# Redesigning an antibody Fv against a DUF3574 protein

The target is a DUF3574 domain-containing protein from Alphaproteobacteria, and the sequence used here may be just one domain of it. The site is a largely helical surface rich in charged side chains, bordered by a loop and strands.

Target sequence: MRTAQLFFGQNVGGKPGVSAAEFRKFVDEELTPRFPSGLTVLEGGGQWKGDENKLIREASKVVVLVLPNGIDANLKLNAARKAYKARFNQESVLLVTQPACVDF

Starting Fv: VH: EVQLQQPGPVLVKPGASVRMSCKASGYTFTKFYMNWVKQSHGKSLEWIGIIYPKLGTAKYNQKFKGKATLTVDTSSSTAYMELNSLTSEDSAVYYCTRDASGDDTDDGLDYWGQGTSVTVSS VL: DVVLTQTPLSLPVNIGDQASISCKSTKSLLDADGLMKLDWYLQKPGQSPQLLIYLASYRFSGVPDRFSGSGSGTDFTLKISRVEAEDLGVYYCFQDKSTPTFGSGTKLEIK

Co-folded model of the target and the binder:
Amino acid sequence: MRTAQLFFGQNVGGKPGVSAAEFRKFVDEELTPRFPSGLTVLEGGGQWKGDENKLIREASKVVVLVLPNGIDANLKLNAARKAYKARFNQESVLLVTQPACVDF
Amino acid sequence: EVQLQQPGPVLVKPGASVRMSCKASGYTFTKFYMNWVKQSHGKSLEWIGIIYPKLGTAKYNQKFKGKATLTVDTSSSTAYMELNSLTSEDSAVYYCTRDASGDDTDDGLDYWGQGTSVTVSS
Amino acid sequence: DVVLTQTPLSLPVNIGDQASISCKSTKSLLDADGLMKLDWYLQKPGQSPQLLIYLASYRFSGVPDRFSGSGSGTDFTLKISRVEAEDLGVYYCFQDKSTPTFGSGTKLEIK
Repeated sequence: MRTAQLFFGQNVGGKPGVSAAEFRKFVDEELTPRFPSGLTVLEGGGQWKGDENKLIREASKVVVLVLPNGIDANLKLNAARKAYKARFNQESVLLVTQPACVDF
Repeated sequence: EVQLQQPGPVLVKPGASVRMSCKASGYTFTKFYMNWVKQSHGKSLEWIGIIYPKLGTAKYNQKFKGKATLTVDTSSSTAYMELNSLTSEDSAVYYCTRDASGDDTDDGLDYWGQGTSVTVSS
Repeated sequence: DVVLTQTPLSLPVNIGDQASISCKSTKSLLDADGLMKLDWYLQKPGQSPQLLIYLASYRFSGVPDRFSGSGSGTDFTLKISRVEAEDLGVYYCFQDKSTPTFGSGTKLEIK
């Protein structure tokens, strides 16, 4: 088992642009169907040095998943990240994975 | 039985616009993303962009922003690309191709149209 | 942008020969989801490209088992164990870990 954290930036074209309603629709349509066992959405804020070494600040949503190991889960993570990038014209969706012991 | 139908060759004048279609059949059009690819001189391939038929939203290669516009008509299962302000450098074959990741069990550009040859004559 | 460099640019072969095509990426194509984001396509003369291999090593449905893909991070190889006449054309590698890019192409042709 492993945890996965998906960091969804909320800016579109460098401006705030993903509404709470739009993000909820994305979760309902693209995340829950791929990860029906459940997910947790956390509120966050990101900051980094962008192109041209400029400081960038952006609100983010962090989706935490508990996943089995294996290619099927990997393909679903890939598809979910593509869907977000497409829906909101994003360059990337940060993914962090870590091995985990999981108990229900 | 997946098919992507593209129109045959077109000849256009510099400065004009052209809009080409990609008619999809044999699958649920809104489930899979559609990519567009340029092939210059029959040798090099360049990714133009991707459109998401469910929403009609598109993402572009920065090189083609302002040049290409991607749209869809979900009622006819057709994707469109418009190229504006044509120059001789836009003369190429243009493909539509389906992104298999809509099926969650696959990846890659699994089906391709036959291509539309655009010739911009000066 | 990620640059994909293919070698050789032209690969003359006889029918029945083994063929090997290299693709090198300027950045690692291994993603945190554990997938190696590299595909191989064949464009036969007068045809559109067709998918052969996705995720570095997975054969697309209907692709003969004489085609195999392998690779690590930045270095990838497509092998054809016994070239047939229908395998002639131009082979392209492709990545979509970032803004999608294609390799320069390798023309497989008869000696």

All structures and binding effects here are computed rather than measured, and they may be mistaken.

Numbering runs sequentially along each chain, without an antibody numbering scheme. Binder residues are marked VH or VL, and unmarked residues belong to the target. Each candidate is built from the incumbent, the best design so far, and compared with it.

## VH aspartate 99 to glutamine

VH Asp99, in CDR-H3, forms a salt bridge with the target's Lys82. How does glutamine rate as a replacement?

It is most likely harmful to binding, and the incumbent stays. The candidate cannot be placed reliably on the target. Glutamine is polar but uncharged, which suggests that the negative charge matters here.

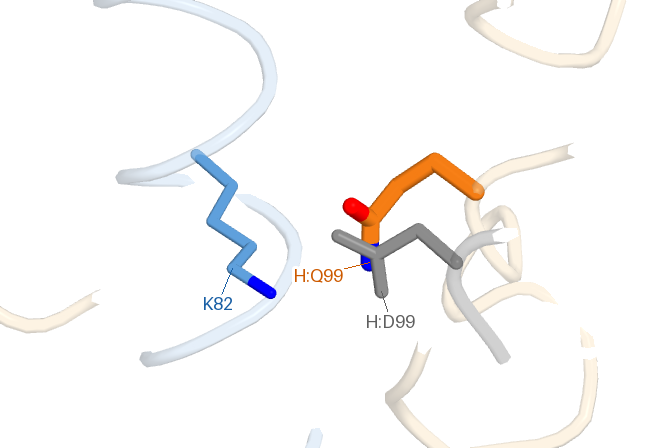
VH aspartate 99 to glutamine beside target Lys82, with the old side chain gray, the new one orange and the target's residues blue. In every panel, a dashed line is a polar contact in that particular model; the description keeps to bonds found in a majority of the models.

## VH tyrosine 33 to arginine, VH threonine 57 to asparagine, VL aspartate 33 to threonine

VH Tyr33 rests on Lys82 and Ala83, and VH Thr57 hydrogen-bonds to the Ala86 backbone. VL Asp33 touches Leu77, pairs with Arg81 and bonds through its backbone to Asn74. What do these substitutions do to affinity?

They leave predicted affinity about the same, and none is kept. VH Asn57 adds a hydrogen bond to the Arg87 backbone, but VH Arg33 sits near the like-charged Arg34, and VL Thr33 gives up the salt bridge. Gains and losses may cancel.

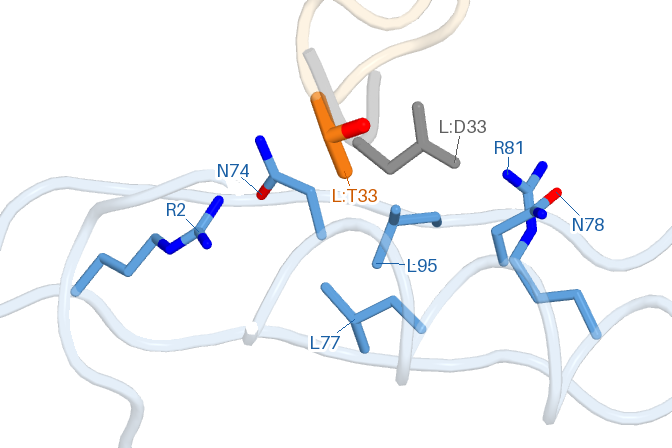
VL aspartate 33 to threonine, with target Asn74, Leu77 and Arg81.

## VH serine 101 to phenylalanine, VH threonine 105 to aspartate, VL leucine 35 to valine

VH Ser101 lies against Lys82, VH Thr105 grazes Leu75, and VL Leu35 covers Asn74, Leu75 and Asn78. Would ordering this candidate give a better binder?

No, a far worse one is predicted, so it is dropped. No dependable binding arrangement emerges. Phenylalanine may crowd the helix, or valine may fall short of it, but the effects cannot be separated.

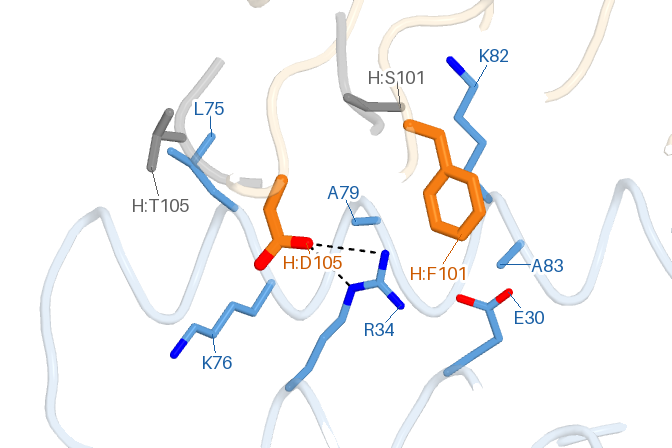
VH serine 101 to phenylalanine and threonine 105 to aspartate, with target Leu75, Ala79 and Lys82.

## VL tyrosine 58 to asparagine

VL Tyr58, in CDR-L2, leans on Ile71. Does asparagine help or hurt?

It is predicted to help, and this candidate becomes the incumbent. VL Asn58 makes no lasting target contact, while VH Ser101 gains a hydrogen bond to Lys82 and VH Tyr33 stops packing against Ala83. The Fv may settle differently, though the contacts do not clearly explain the gain.

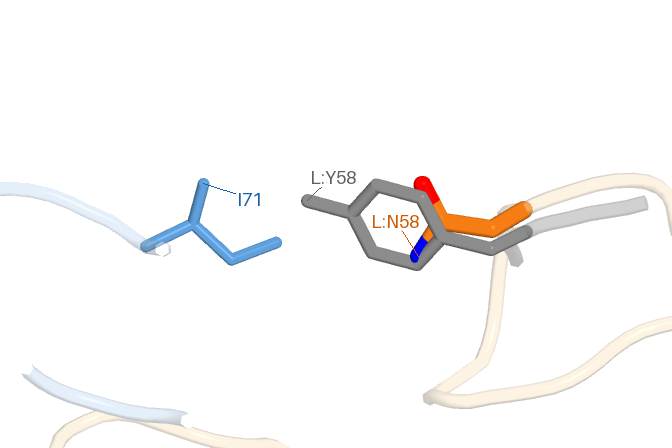
VL tyrosine 58 to asparagine, with target Ile71.

## VH leucine 55 to glutamate, VH threonine 105 to phenylalanine

VH Leu55 lies along Arg87, and VH Thr105 only brushes Leu75. How does this pair of substitutions look for binding?

It looks poor: modelled binding deteriorates sharply, and both are discarded. VH Glu55 forms salt bridges with Lys25 and Arg87 but approaches the negative Glu29. VH Phe105 meets Asp72 and Lys76, while VH Tyr33 loses Lys82 and VL Asp33 loses Leu77. Repulsion or lost packing may outweigh the new bridges.

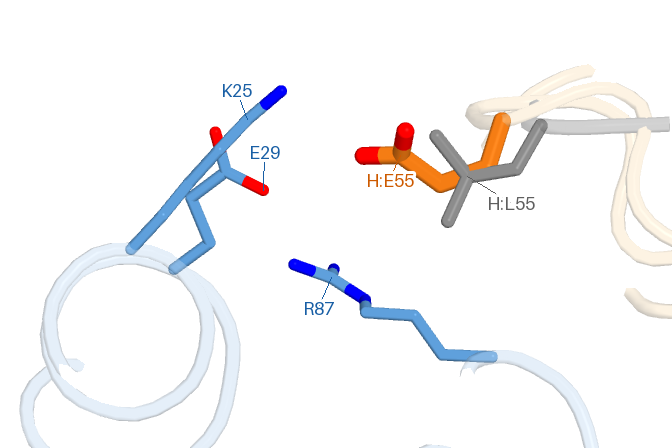
VH leucine 55 to glutamate, with target Lys25, Glu29 and Arg87.

## VH tyrosine 33 to leucine, VH serine 101 to threonine

In the incumbent, VH Tyr33 contacts Lys82 and Ala86 and hydrogen-bonds to the Ala83 backbone. VH Ser101 hydrogen-bonds to Lys82. Are these substitutions likely to make the binder stickier?

Yes, it is predicted to be far stickier, and both are carried forward. VH Leu33 still covers Lys82 and Ala86, and VH Thr101 sits against Ala79 and Lys82. Although a few contacts disappear elsewhere, VH Tyr52 now touches Glu30 and Ala83 and hydrogen-bonds to Arg87. The smaller leucine may let that ring settle in, but neither substitution is tested alone.

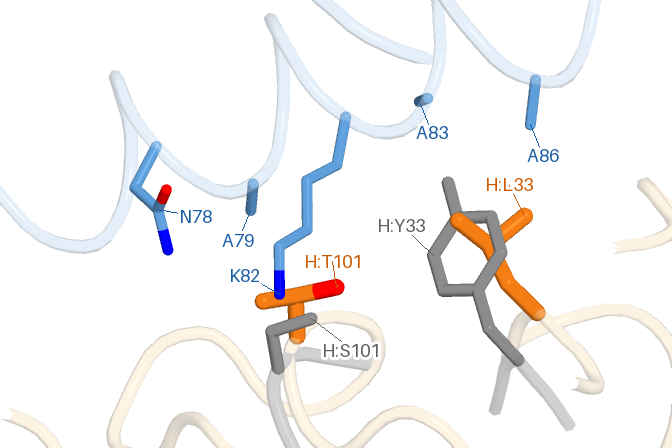
VH tyrosine 33 to leucine and serine 101 to threonine, with target Ala79, Lys82, Ala83 and Ala86.

## VL aspartate 31 to glutamate, VL alanine 32 to arginine, VL leucine 55 to proline

VL Asp31 pairs with Arg81, VL Ala32 touches Leu95, and VL Leu55 skims Leu75. How does this combination rate?

It is most likely harmful, so the incumbent stands. The Arg81 bridge and Leu95 contact both survive, while VL Pro55 has no stable contact. The contacts explain little, although positive charge near Arg81 or a proline-strained loop could be costly.

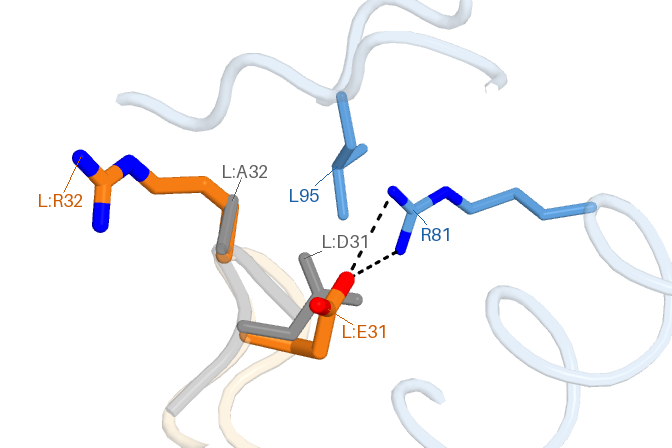
VL alanine 32 to arginine and aspartate 31 to glutamate, with target Arg81 and Leu95.

## VH threonine 57 to asparagine, VH threonine 101 to serine, VH aspartate 106 to methionine

VH Thr57 now hydrogen-bonds to the Arg87 backbone, VH Thr101 contacts Ala79 and Lys82, and VH Asp106 hardly reaches Leu75. What happens to affinity?

Predicted affinity rises, and all three enter the incumbent. VH Asn57 keeps the hydrogen bond and also packs against Arg87. VH Ser101 retains only Ala79, and VH Met106 remains marginal. Extra packing or removing a charge near Leu75 could contribute. Threonine at VH 101 appears dispensable.

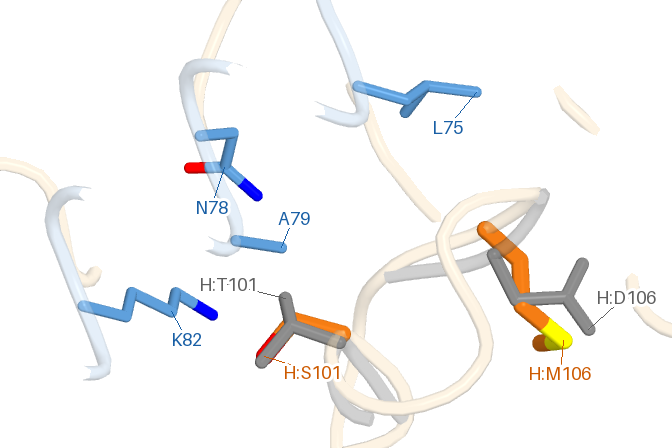
VH threonine 101 to serine and aspartate 106 to methionine, with target Leu75, Ala79 and Lys82.

## VH phenylalanine 32 to tyrosine

VH Phe32, in CDR-H1, has no persistent contact with the target. Would ordering the tyrosine version give a better binder?

No, an equivalent binder is expected, and phenylalanine stays. Tyrosine makes no regular contact either, so its hydroxyl probably finds no target partner.

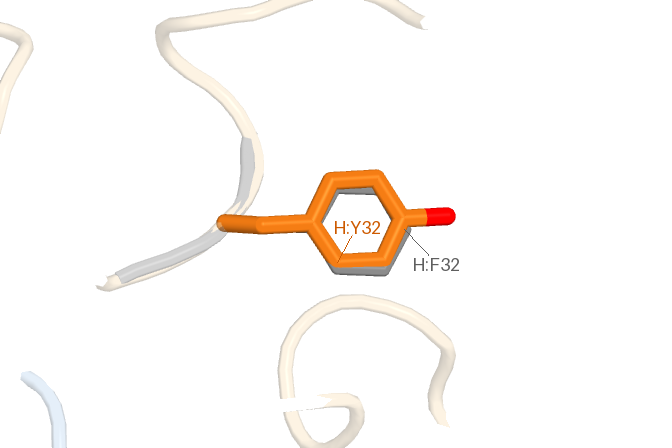
VH phenylalanine 32 to tyrosine, with no target residue near enough to draw.

## VH leucine 33 to tyrosine, VH aspartate 99 to threonine, VH aspartate 104 to tyrosine

VH Leu33 covers Lys82 and Ala86, and VH Asp99 pairs with Lys82. VH Asp104 touches Lys76 and forms a salt bridge with Arg34. Do these substitutions help or hurt?

They hurt predicted binding badly and are rejected. Both salt bridges vanish, VH Tyr33 retains only Ala86, and VH Tyr52 loses its packing on Glu30 and Ala83. The weakened hold on Lys82 and renewed bulk at VH 33 are plausible causes.

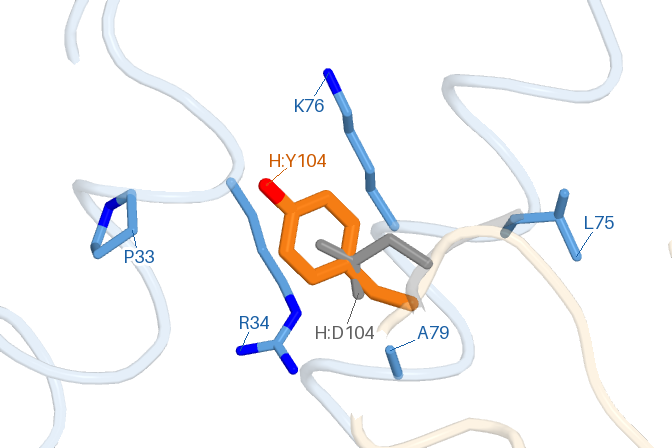
VH aspartate 104 to tyrosine, with target Arg34 and Lys76.

## VH lysine 59 to leucine, VH threonine 105 to isoleucine, VL aspartate 33 to tyrosine

VH Lys59 runs along Asn89, Gln90 and Glu91, pairing with the glutamate. VH Thr105 grazes Leu75, and VL Asp33 contacts Asn74, Leu77 and Arg81. How does this candidate look?

It looks poor, with much weaker binding predicted, and it is set aside. VH Leu59 keeps only Asn89, and VH Ile105 stays peripheral. VL Tyr33 packs widely, but both salt bridges to Arg81 disappear, including that of VL Asp31. Nonpolar contact seemingly cannot replace all the lost charge pairs.

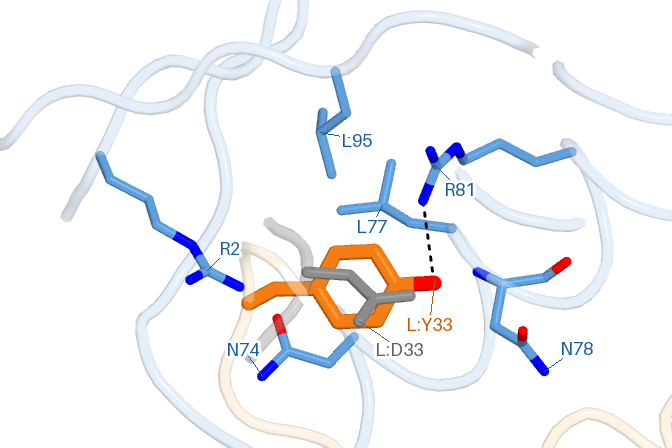
VL aspartate 33 to tyrosine, with target Asn74, Leu77, Arg81 and Leu95.

## VH tyrosine 52 to phenylalanine

VH Tyr52, in CDR-H2, hydrogen-bonds to Glu30 and Arg87 and nestles against both, along with Ala83 and Ala86. Is phenylalanine likely to make the binder stickier?

No, it is predicted to be far less sticky, so tyrosine stays. VH Phe52 merely touches Arg87. Only a hydroxyl has been removed, suggesting that its hydrogen bonds hold the whole ring in place.

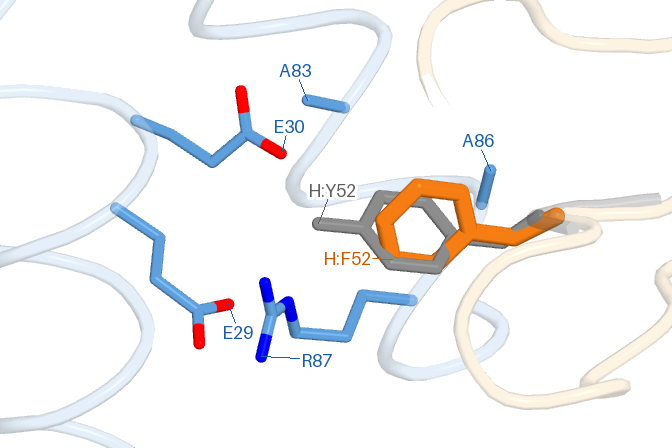
VH tyrosine 52 to phenylalanine, with target Glu30, Ala83, Ala86 and Arg87.

## VH leucine 33 to isoleucine, VH aspartate 99 to glycine, VL aspartate 96 to alanine

All three original residues meet Lys82: VH Leu33 packs against it and Ala86, while both aspartates form salt bridges. How do these replacements rate?

They are most likely very harmful, and none is retained. The modelled complex has no reliable arrangement. Removing two acidic partners of Lys82 is a plausible cause, though isoleucine's different branching may also matter.

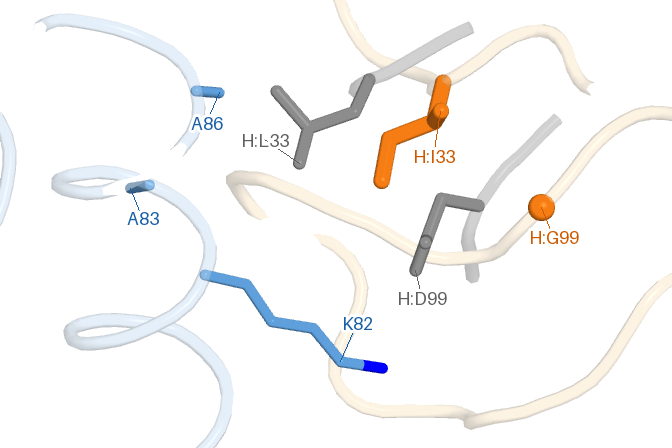
VH leucine 33 to isoleucine and aspartate 99 to glycine, with target Lys82, Ala83 and Ala86.

## VH leucine 33 to phenylalanine, VH leucine 55 to aspartate, VL alanine 32 to aspartate

VH Leu33 rests on Lys82 and Ala86, VH Leu55 on Arg87, and VL Ala32 on Leu95. What does this set do to affinity?

It lowers predicted affinity greatly, leaving the incumbent in place. VH Asp55 pairs with Arg87, VL Asp32 pairs with Arg81, and VH Phe33 adds Ala83. However, VH Tyr52 loses Ala86 and Arg87. The new ring or the new acid nearby may dislodge it.

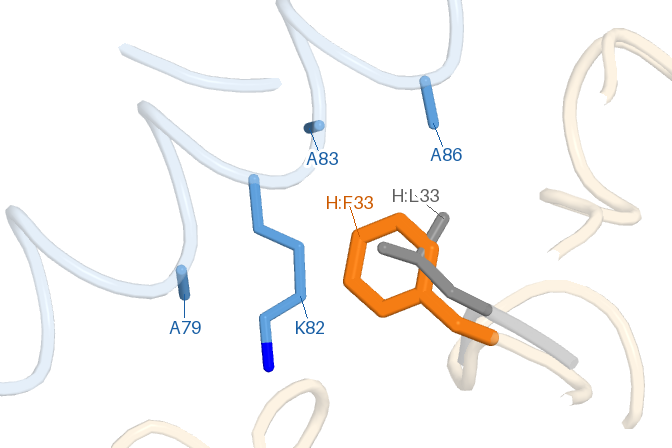
VH leucine 33 to phenylalanine, with target Lys82, Ala83 and Ala86.

## VH aspartate 104 to serine

VH Asp104 pairs with Arg34 and touches Lys76. Would ordering the serine version give a better binder?

No, the prediction is an equivalent binder, and aspartate remains. VH Ser104 keeps the Lys76 contact and hydrogen-bonds to Arg34, as does the backbone of VH Gly102. These bonds apparently compensate for the salt bridge.

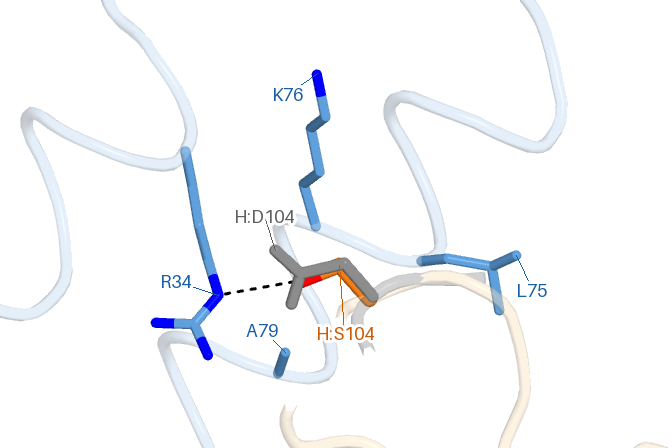
VH aspartate 104 to serine, with target Arg34 and Lys76.

## VL aspartate 96 to glutamine

VL Asp96, in CDR-L3, forms a salt bridge with Lys82. Does glutamine help or hurt?

It is predicted to do neither, so it is not adopted. VL Gln96 hydrogen-bonds to Lys82, which probably suffices while VH Asp99 and VH Asp107 supply negative charge.

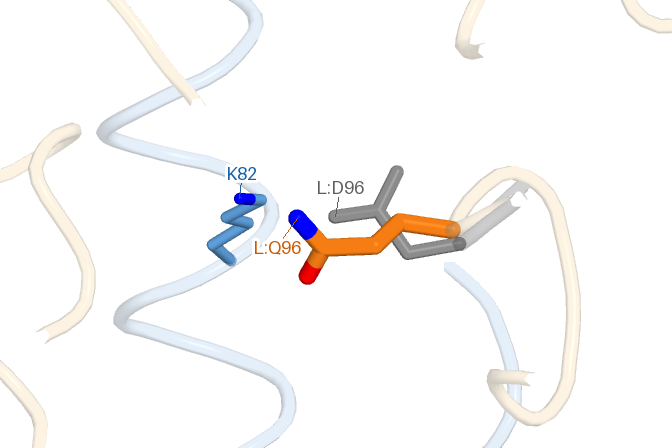
VL aspartate 96 to glutamine, with target Lys82.

## VL leucine 55 to valine

VL Leu55 makes only glancing contact with Leu75. How does valine look for binding?

It looks unremarkable, with computed binding about unchanged, and leucine stays. The shorter valine makes no consistent contact, suggesting that the original one contributes little.

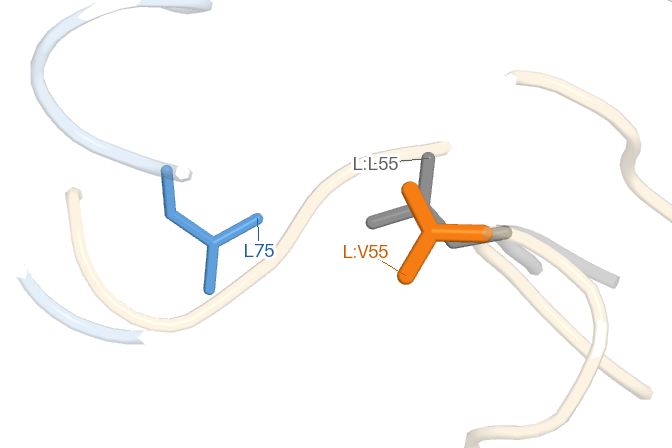
VL leucine 55 to valine, with target Leu75.

## The resulting Fv

The overall best design carries VH tyrosine 33 to leucine, VH threonine 57 to asparagine, VH aspartate 106 to methionine and VL tyrosine 58 to asparagine. It is predicted to bind far better than the starting Fv, with a confidently modelled interface.

Final Fv: VH: EVQLQQPGPVLVKPGASVRMSCKASGYTFTKFLMNWVKQSHGKSLEWIGIIYPKLGNAKYNQKFKGKATLTVDTSSSTAYMELNSLTSEDSAVYYCTRDASGDDTMDGLDYWGQGTSVTVSS VL: DVVLTQTPLSLPVNIGDQASISCKSTKSLLDADGLMKLDWYLQKPGQSPQLLIYLASNRFSGVPDRFSGSGSGTDFTLKISRVEAEDLGVYYCFQDKSTPTFGSGTKLEIK

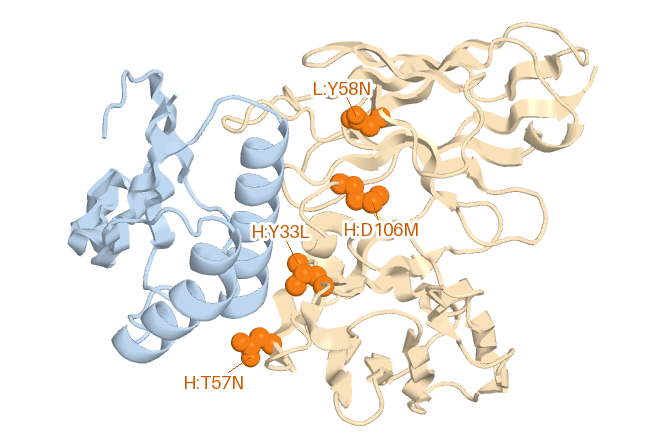
The whole final complex, with the target pale blue, the binder pale orange and the side chains that differ from the start as orange spheres.

## What this target wants from a binder

The predictions favor acidic partners for the target's Lys82, supplied by VH Asp99, VH Asp107 and VL Asp96. Every replacement of VH Asp99 accompanies a loss, whereas VL 96 accepts a neutral hydrogen-bonding partner. Arg34 likewise accepts either aspartate or serine at VH 104.

They also favor tyrosine at VH 52, whose hydroxyl links Glu30 and Arg87, with leucine at VH 33 covering Lys82 and Ala86. Other supporting residues appear only in combined changes, so their roles are less certain: VH Leu55 and VH Asn57 against Arg87, VH Lys59 opposite Glu91, VL Asp31 and VL Asp33 facing Arg81, and VL Leu35 on the helix. Small polar side chains suit VH 101, and asparagine is preferred to tyrosine at VL 58.

The predictions argue against removing the VH 52 hydroxyl or the VH 99 charge. More tentatively, avoid aromatic bulk at VH 33 and VH 101, and acids at VH 55. On this surface, extra salt bridges are not expected to pay off if they disturb the packing already in place.